# Fitting a minibinder to a CbiX/SirB domain protein

The starting design is an 81-residue helical minibinder that sits against its target mainly through helices 1 and 4. The target is a CbiX/SirB N-terminal domain-containing protein from Halomonadaceae, possibly just one domain of it.

Target sequence: MSYNLILLAHGSSDPAWRAPFERFHEALAARMQTPLKLAYMELSEPSLESSVAELAAAGIRRAEILPLFFAAGRHLRKDVPAQVEALRANHPDIELMLLPPVGEHPAFIEALAAVVAEQAGEALPT

Starting design: DKIKELKFIIELLKALFIQQLDDYEKFYKTYKEKGLSDEEFIDFFLKTISPEDLNENVKKYVKVFKLLVKVLKKLEEEEKQ

Modelled complex:
């Protein structure tokens, strides 16, 4: 079974913008069994396009794309789906699945809330 | 250590907040030029984000961010003593 997870951020020409995402990717890759890539929508390398092309060339048949966003905004409702559809057309041998933004999963905010509660001894806002 | 972990979490959350903005590059440049504190950052974000984009999910992350900033400040004060 060939499978990969692609973490997707927006991108920026400023390397300091990328640093938190790079560190997050490193931390996840160290803990996960699944091969894990970090890619950007634009302005940064590696692009989503180059990442998918590499996976397709390597014979990977399925990849999931996890947007590192709190919620679906204008970019995730329109730009990313269009980008993924174009990639599907260009790489028919790899199945691409666009996942909901990570911040929409209840476990993500619950983990952050647990960090707060542990350090402060406070109950989380309801 | 705890302080380093909290600083990383806060920096990651700031990057995620900026990505929620329509004109995130303009916001990012202003944020960098002014050297905003974490409290100033989130106030500036709330003034900048369109009301329709400030949904319930984003509001929850704003609340958690403010609490994390308070926890970090408390831990930094305790380390100095």
């Amino acid at each position: 079974m060939s499978y990969n997870l692609i973490l997707l951020a927006h991108g920026s020409s400023d390397p300091a913008w990328r640093a938190p995402f790079e560190r997050f990717h490193e931390a996840l890759a160290a803990r996960m069994q699944t091969p894990l890539k970090l890619a950007y929508m634009e302005l940064s390398e590696p692009s989503l396009e180059s990442s998918v092309a590499e996976l397709a060339a390597a014979g990977i048949r399925r990849a999931e794309i996890l947007p590192l966003f709190f919620a679906a905004g204008r970019h995730l409702r329109k730009d990313v789906p269009a980008q993924v559809e174009a990639l599907r057309a260009n790489h028919p041998d790899i199945e691409l699945m666009l996942l909901p933004p990570v911040g929409e999963h209840p476990a993500f905010i619950e983990a952050l809330a647990a960090v707060v509660a542990e350090q402060a001894g406070e109950a989380l806002p309801t | 250590d705890k302080i380093k972990e909290l600083k990383f979490i806060i920096e990651l959350l700031k990057a995620l907040f900026i990505q929620q903005l329509d004109d995130y590059e303009k916001f990012y440049k202003t944020y960098k030029e002014k050297g905003l504190s974490d409290e100033e950052f989130i106030d500036f974000f709330l003034k900048t984000i369109s009301p329709e984009d400030l949904n319930e999910n984003v509001k929850k992350y704003v609340k958690v961010f403010k609490l994390l900033v308070k926890v970090l400040k408390k831990l930094e004060e305790e380390e100095k003593q």

Binder helix 1 lies across the target's Phe21, Phe24 and Phe70, while helix 4 runs along the target's Ile109, Leu112 and Val116. Binder helix 2 reaches the target's His10, Asp14 and Trp17. Every structure and effect described here comes from computer prediction, with nothing measured. Each design is built on the best design so far and compared with it.

## The rim of the interface

What does p.Lys63Met do in binder helix 4? Computed binding stays about level, and the swap is not kept. Neither lysine nor methionine holds a steady contact with the target, so the added hydrophobic surface seems to have no partner.

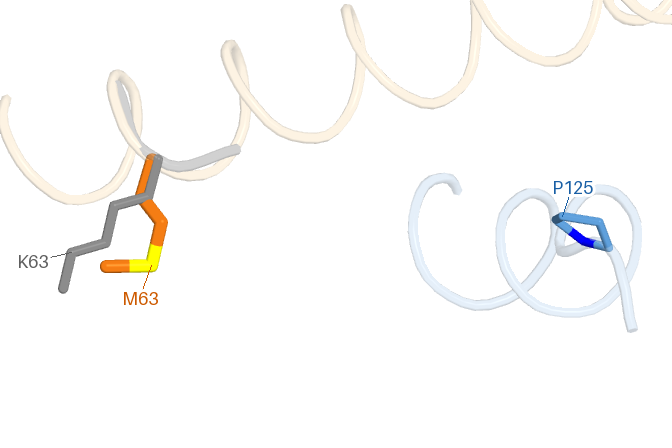
Close-up of p.Lys63Met with target Pro125, showing the old side chain in gray, the new one in orange and the target in blue. These views use one predicted model apiece and draw its polar contacts as dashes; the text goes by what most predictions agree on, which may be fewer bonds.

What about p.Glu52Lys, a charge reversal in a binder loop? The prediction scarcely moves, so glutamate stays. Glu52 forms a salt bridge with target Arg74, whereas lysine puts a like charge beside it. The contacts alone would suggest a penalty, but salt bridges exposed to water often contribute little.

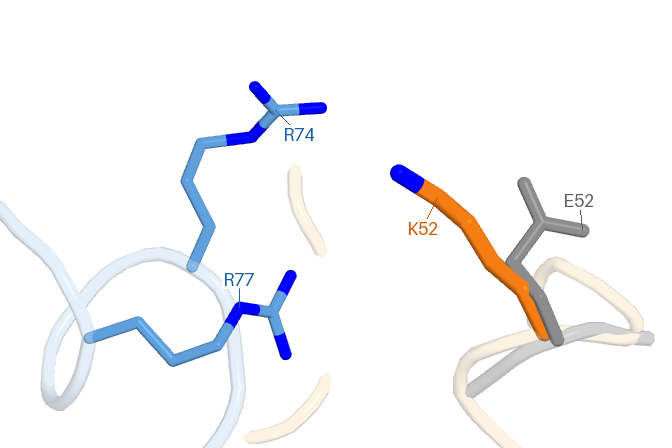
The p.Glu52Lys swap with target Arg74 and Arg77.

How does p.Phe8Glu fare in binder helix 1? It is expected to leave affinity much the same and is set aside. Phenylalanine lies against the target's Arg23 and Phe24, while glutamate keeps only Arg23. Binder Gln20 also gains a hydrogen bond to the backbone of target Ala71. The aromatic contact appears dispensable.

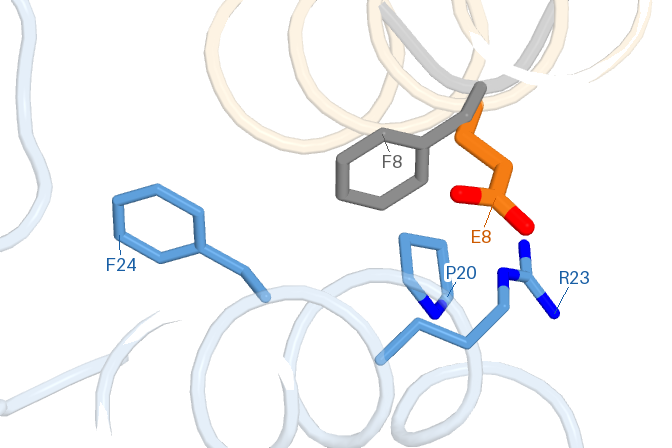
The p.Phe8Glu swap with target Pro20, Arg23 and Phe24.

## Along binder helices 1 and 4

What happens with p.Leu16Met, further along helix 1? It is predicted to strengthen binding, and this becomes the best design so far. Leucine touches the target's Leu68, Phe70 and Phe108; methionine keeps all three and adds Phe21 and Phe69. Its longer, unbranched side chain probably fits this aromatic pocket more fully. Nearby, binder Gln20 gains contact with target Phe69 and the Ala71 backbone, while binder Gln19 loses target Ala9 and Trp17.

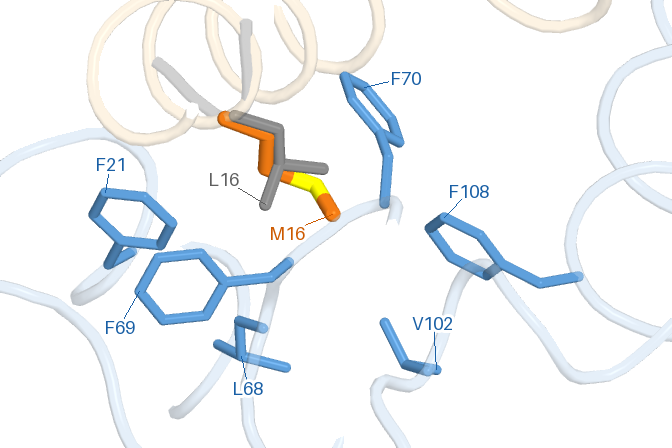
The p.Leu16Met swap among target Phe21, Leu68, Phe69, Phe70 and Phe108.

With Met16 in place, does p.Lys74Arg in helix 4 matter? The two designs come out about even in the prediction, and lysine remains. It has no lasting target contact, whereas arginine reaches target Leu124. A touch so near the end of the target chain may be too peripheral to count.

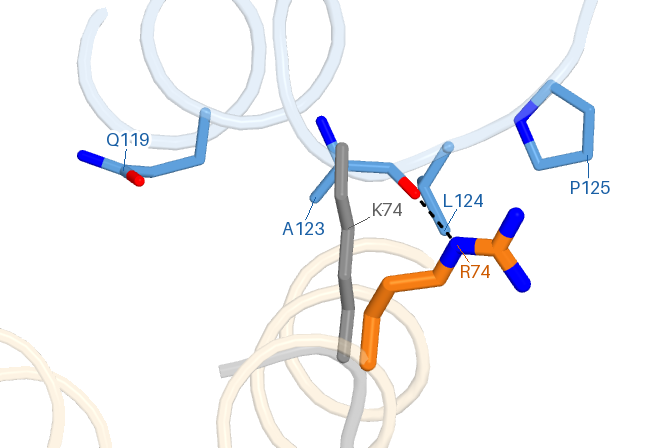
The p.Lys74Arg swap with target Gln119, Ala123, Leu124 and Pro125.

What follows from p.Ala15Lys in helix 1? Computed binding holds roughly steady, and the swap is dropped. Alanine rests on the target's Pro20 and Phe21; lysine meets Trp17 and Phe21 instead. Binder Glu25 gains a hydrogen bond to target Ser12, but binder Met16 and Gln19 both lose target Phe21, so gains and losses may cancel.

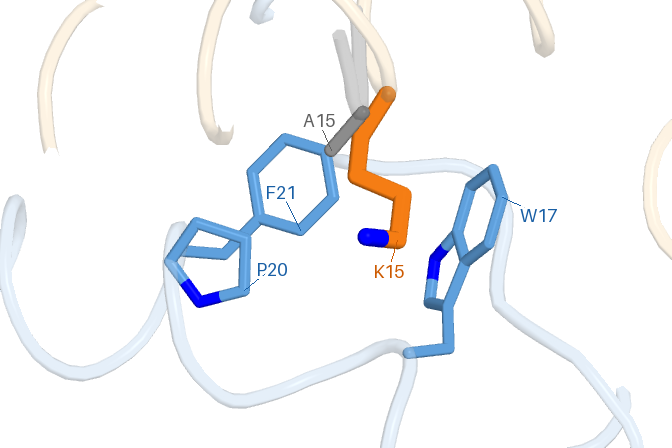
The p.Ala15Lys swap with target Trp17, Pro20 and Phe21.

How do p.Lys2Glu and p.Lys7Arg behave together at the start of helix 1? No real change in affinity is expected, and neither is retained. Binder position 2 only grazes target Gln119 with either charge, and position 7 makes no stable contact with either side chain.

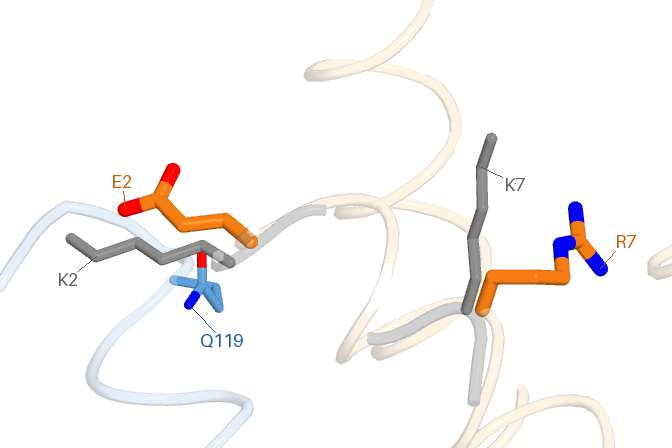
The p.Lys2Glu and p.Lys7Arg swaps with target Gln119.

And p.Leu12Glu with p.Leu13Pro, in the middle of that helix? The pair is predicted to weaken binding greatly and is discarded. Binder Leu12 covers the target's Pro20, Phe21 and Phe24; glutamate keeps Pro20 and forms a salt bridge with target Arg23, but loses both rings. Binder Leu13 lies against target Phe70 and Leu112, while proline only brushes Phe70. Lost hydrophobic packing is a likely cause, and proline may also distort the helix, though the two swaps cannot be judged separately.

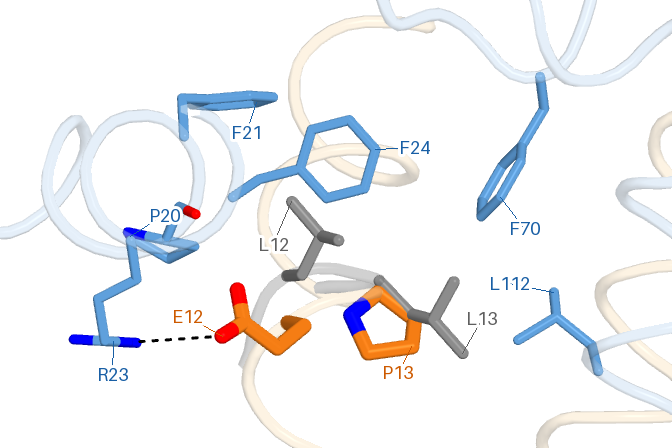
The p.Leu12Glu and p.Leu13Pro swaps with target Pro20, Phe21, Arg23, Phe24, Phe70 and Leu112.

What does p.Lys60Leu bring to helix 4? Predicted binding is essentially unchanged, so lysine is kept. Both side chains rest on target Ile109, which suggests that lysine's hydrocarbon stem already supplies what leucine offers.

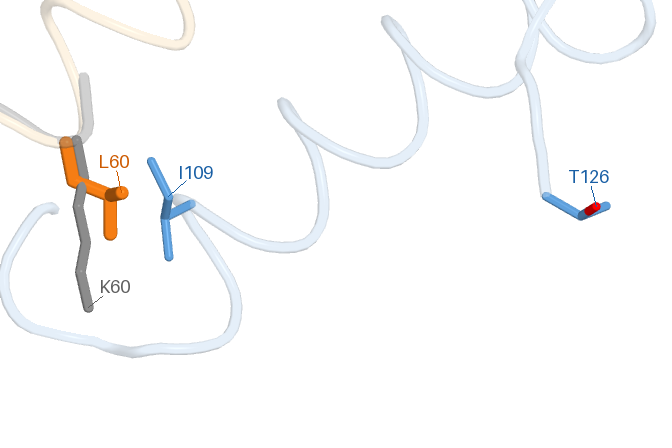
The p.Lys60Leu swap with target Ile109 and Thr126.

Where do p.Val64Phe and p.Leu68Ala, a turn apart in helix 4, leave the design? It comes out behind in the prediction and is not taken forward. Binder Val64 sits on the target's Ile109 and Leu112, whereas phenylalanine shifts to Leu112, Ala113 and Val116. At binder position 68, alanine barely reaches target Val116, which leucine contacts well. Binder Leu13 and Tyr61 also lose target Leu112. Redistributing bulk seems to disturb the fit between helices, although either swap could be responsible.

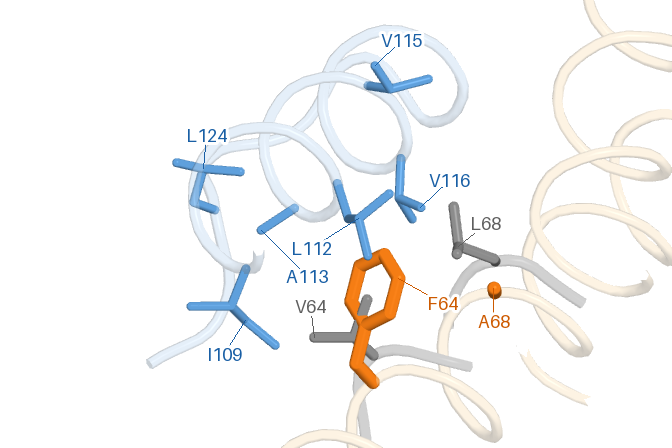
The p.Val64Phe and p.Leu68Ala swaps with target Ile109, Leu112, Ala113 and Val116.

What comes of two aromatic exchanges, p.Phe8Tyr in helix 1 and p.Tyr61Trp in helix 4? Computed binding goes down, and both are left behind. Binder Tyr8 keeps the old contacts and adds a hydrogen bond to the backbone of target Phe24. Binder Trp61, like tyrosine, touches the target's Phe70, Gly103, Phe108, Ile109 and Leu112. It keeps the hydrogen bond to the Gly103 backbone but loses the one to Ile109.

That bond also disappears with p.Lys63Met at no apparent cost, so it is an incomplete explanation. Crowding by the larger ring is plausible, since binder Val64 loses target Ile109 too, but neither swap is tested alone.

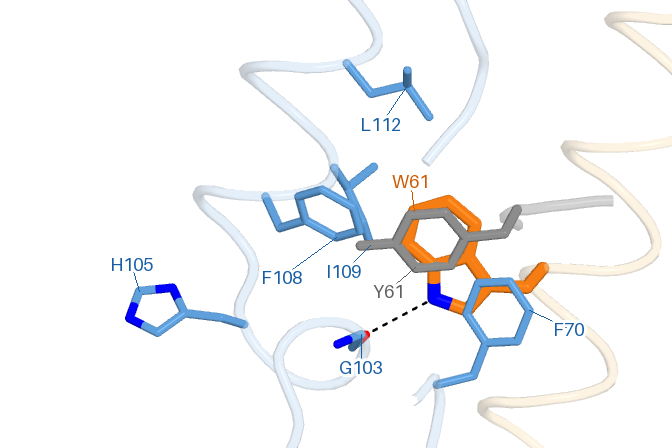
The p.Tyr61Trp swap with target Phe70, Gly103, Phe108, Ile109 and Leu112.

## Around the target's loops and flanking helices

What is the effect of p.Ile9Val in helix 1 with p.Asn55Tyr in a binder loop? The design is about tied in the prediction, and neither swap stays. The shorter valine gives up isoleucine's contact with target Val115 and only skims Leu112. Asparagine hardly meets target Ala71, whereas tyrosine lies against it and hydrogen-bonds to target Arg77. These changes may offset each other, or both may be minor.

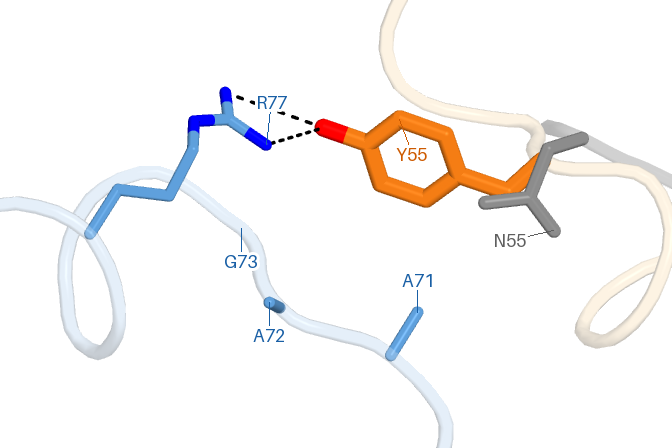
The p.Asn55Tyr swap with target Ala71, Ala72, Gly73 and Arg77.

How about p.Glu11Asp in helix 1 with p.Leu75Ile in helix 4? Expected affinity is much as before, so the pair is passed over. Binder Asp11 turns a faint touch on target Pro20 into a fuller contact and adds a salt bridge with target Arg23. Binder Ile75 likewise sits closer against target Gln119. Extra contacts at these margins apparently earn little.

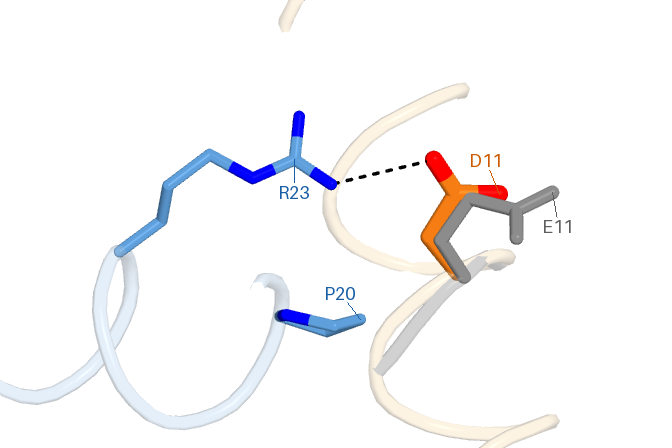
The p.Glu11Asp swap with target Pro20 and Arg23.

Does p.Asn57Thr in helix 4 make a difference? Computed binding barely shifts, and asparagine stays. Its amide hydrogen-bonds to the backbone of target Phe70 and Gly103, while threonine loses both bonds and rests on target Ala71. Such bonds may do little more than replace those otherwise made with water.

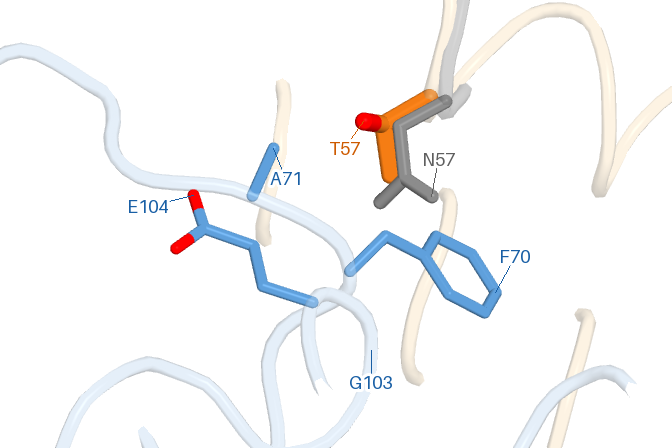
The p.Asn57Thr swap with target Phe70, Ala71, Gly103 and Glu104.

What happens when p.Ala15Val in helix 1 joins p.Tyr24Pro at the start of helix 2? The pair is expected to enhance affinity, making this the best design so far. Valine keeps alanine's contacts with target Pro20 and Phe21 and adds Trp17. Binder Tyr24 hydrogen-bonds to target His10 and touches both it and Trp17; proline gives up the bond and Trp17, nestling against His10 and His75. The backbone of binder Leu21 gains a hydrogen bond to target His75, and binder Glu25 gains one to target Ser12, while binder Tyr28 loses its bond to target Asp14.

Proline is often comfortable at the start of a helix and may settle the preceding loop. Valine may fill its hydrophobic niche better, though reaching Trp17 cannot be the whole story, as lysine does so without predicted benefit. The credit belongs to the pair.

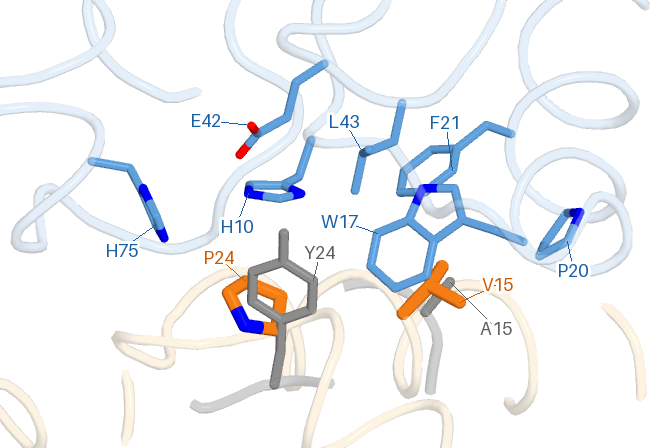
The p.Ala15Val and p.Tyr24Pro swaps with target His10, Trp17, Pro20, Phe21 and His75.

On this new background, what does p.Ile9Leu do in helix 1? It leaves predicted binding about where it is, and isoleucine remains. Leucine keeps the contact with target Val115 and adds Leu112, suggesting that either hydrophobic shape serves.

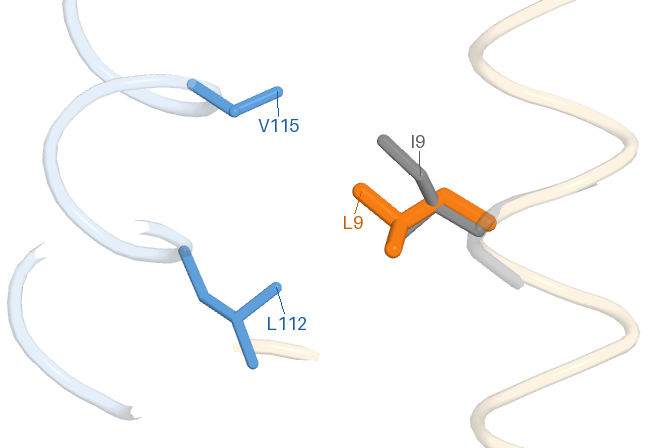
The p.Ile9Leu swap with target Leu112 and Val115.

## What this target wants

The best design overall carries p.Ala15Val, p.Leu16Met and p.Tyr24Pro. It comes out far ahead of the start in the prediction, with a confidently modelled interface.

Final design: DKIKELKFIIELLKVMFIQQLDDPEKFYKTYKEKGLSDEEFIDFFLKTISPEDLNENVKKYVKVFKLLVKVLKKLEEEEKQ

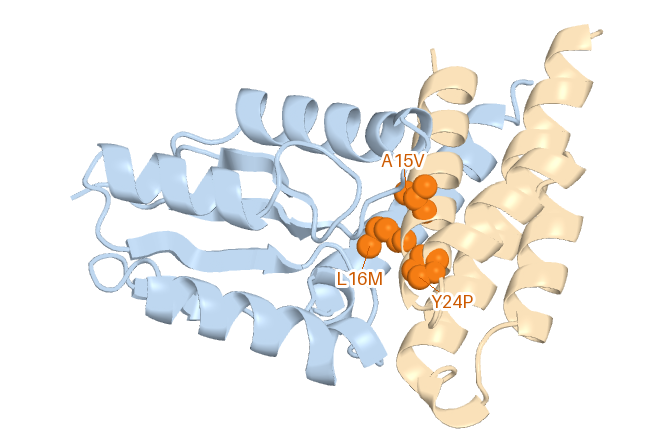
The whole final complex, with the target in pale blue, the binder in pale orange and the side chains that differ from the start as orange spheres.

The predictions favor a closely fitted hydrophobic core. Binder position 16 does better with flexible methionine than with leucine among the target's phenylalanines, flanked by leucines at 12 and 13. In binder helix 4, they favor keeping Tyr61, Val64 and Leu68 against the target surface from Phe108 to Val116. They also favor binder Val15 and Pro24 together, beside the target's Trp17, His10 and His75. Binder Gln19 and Gln20 supply hydrogen bonds to the target backbone, but their importance is untested.

The changes to avoid, each seen only in a paired design, are charge and proline at binder positions 12 and 13, moving bulk from 68 to 64, and tryptophan at 61 alongside tyrosine at 8. At the rim, the predictions tolerate varied side chains and give little reward for an extra salt bridge or contact.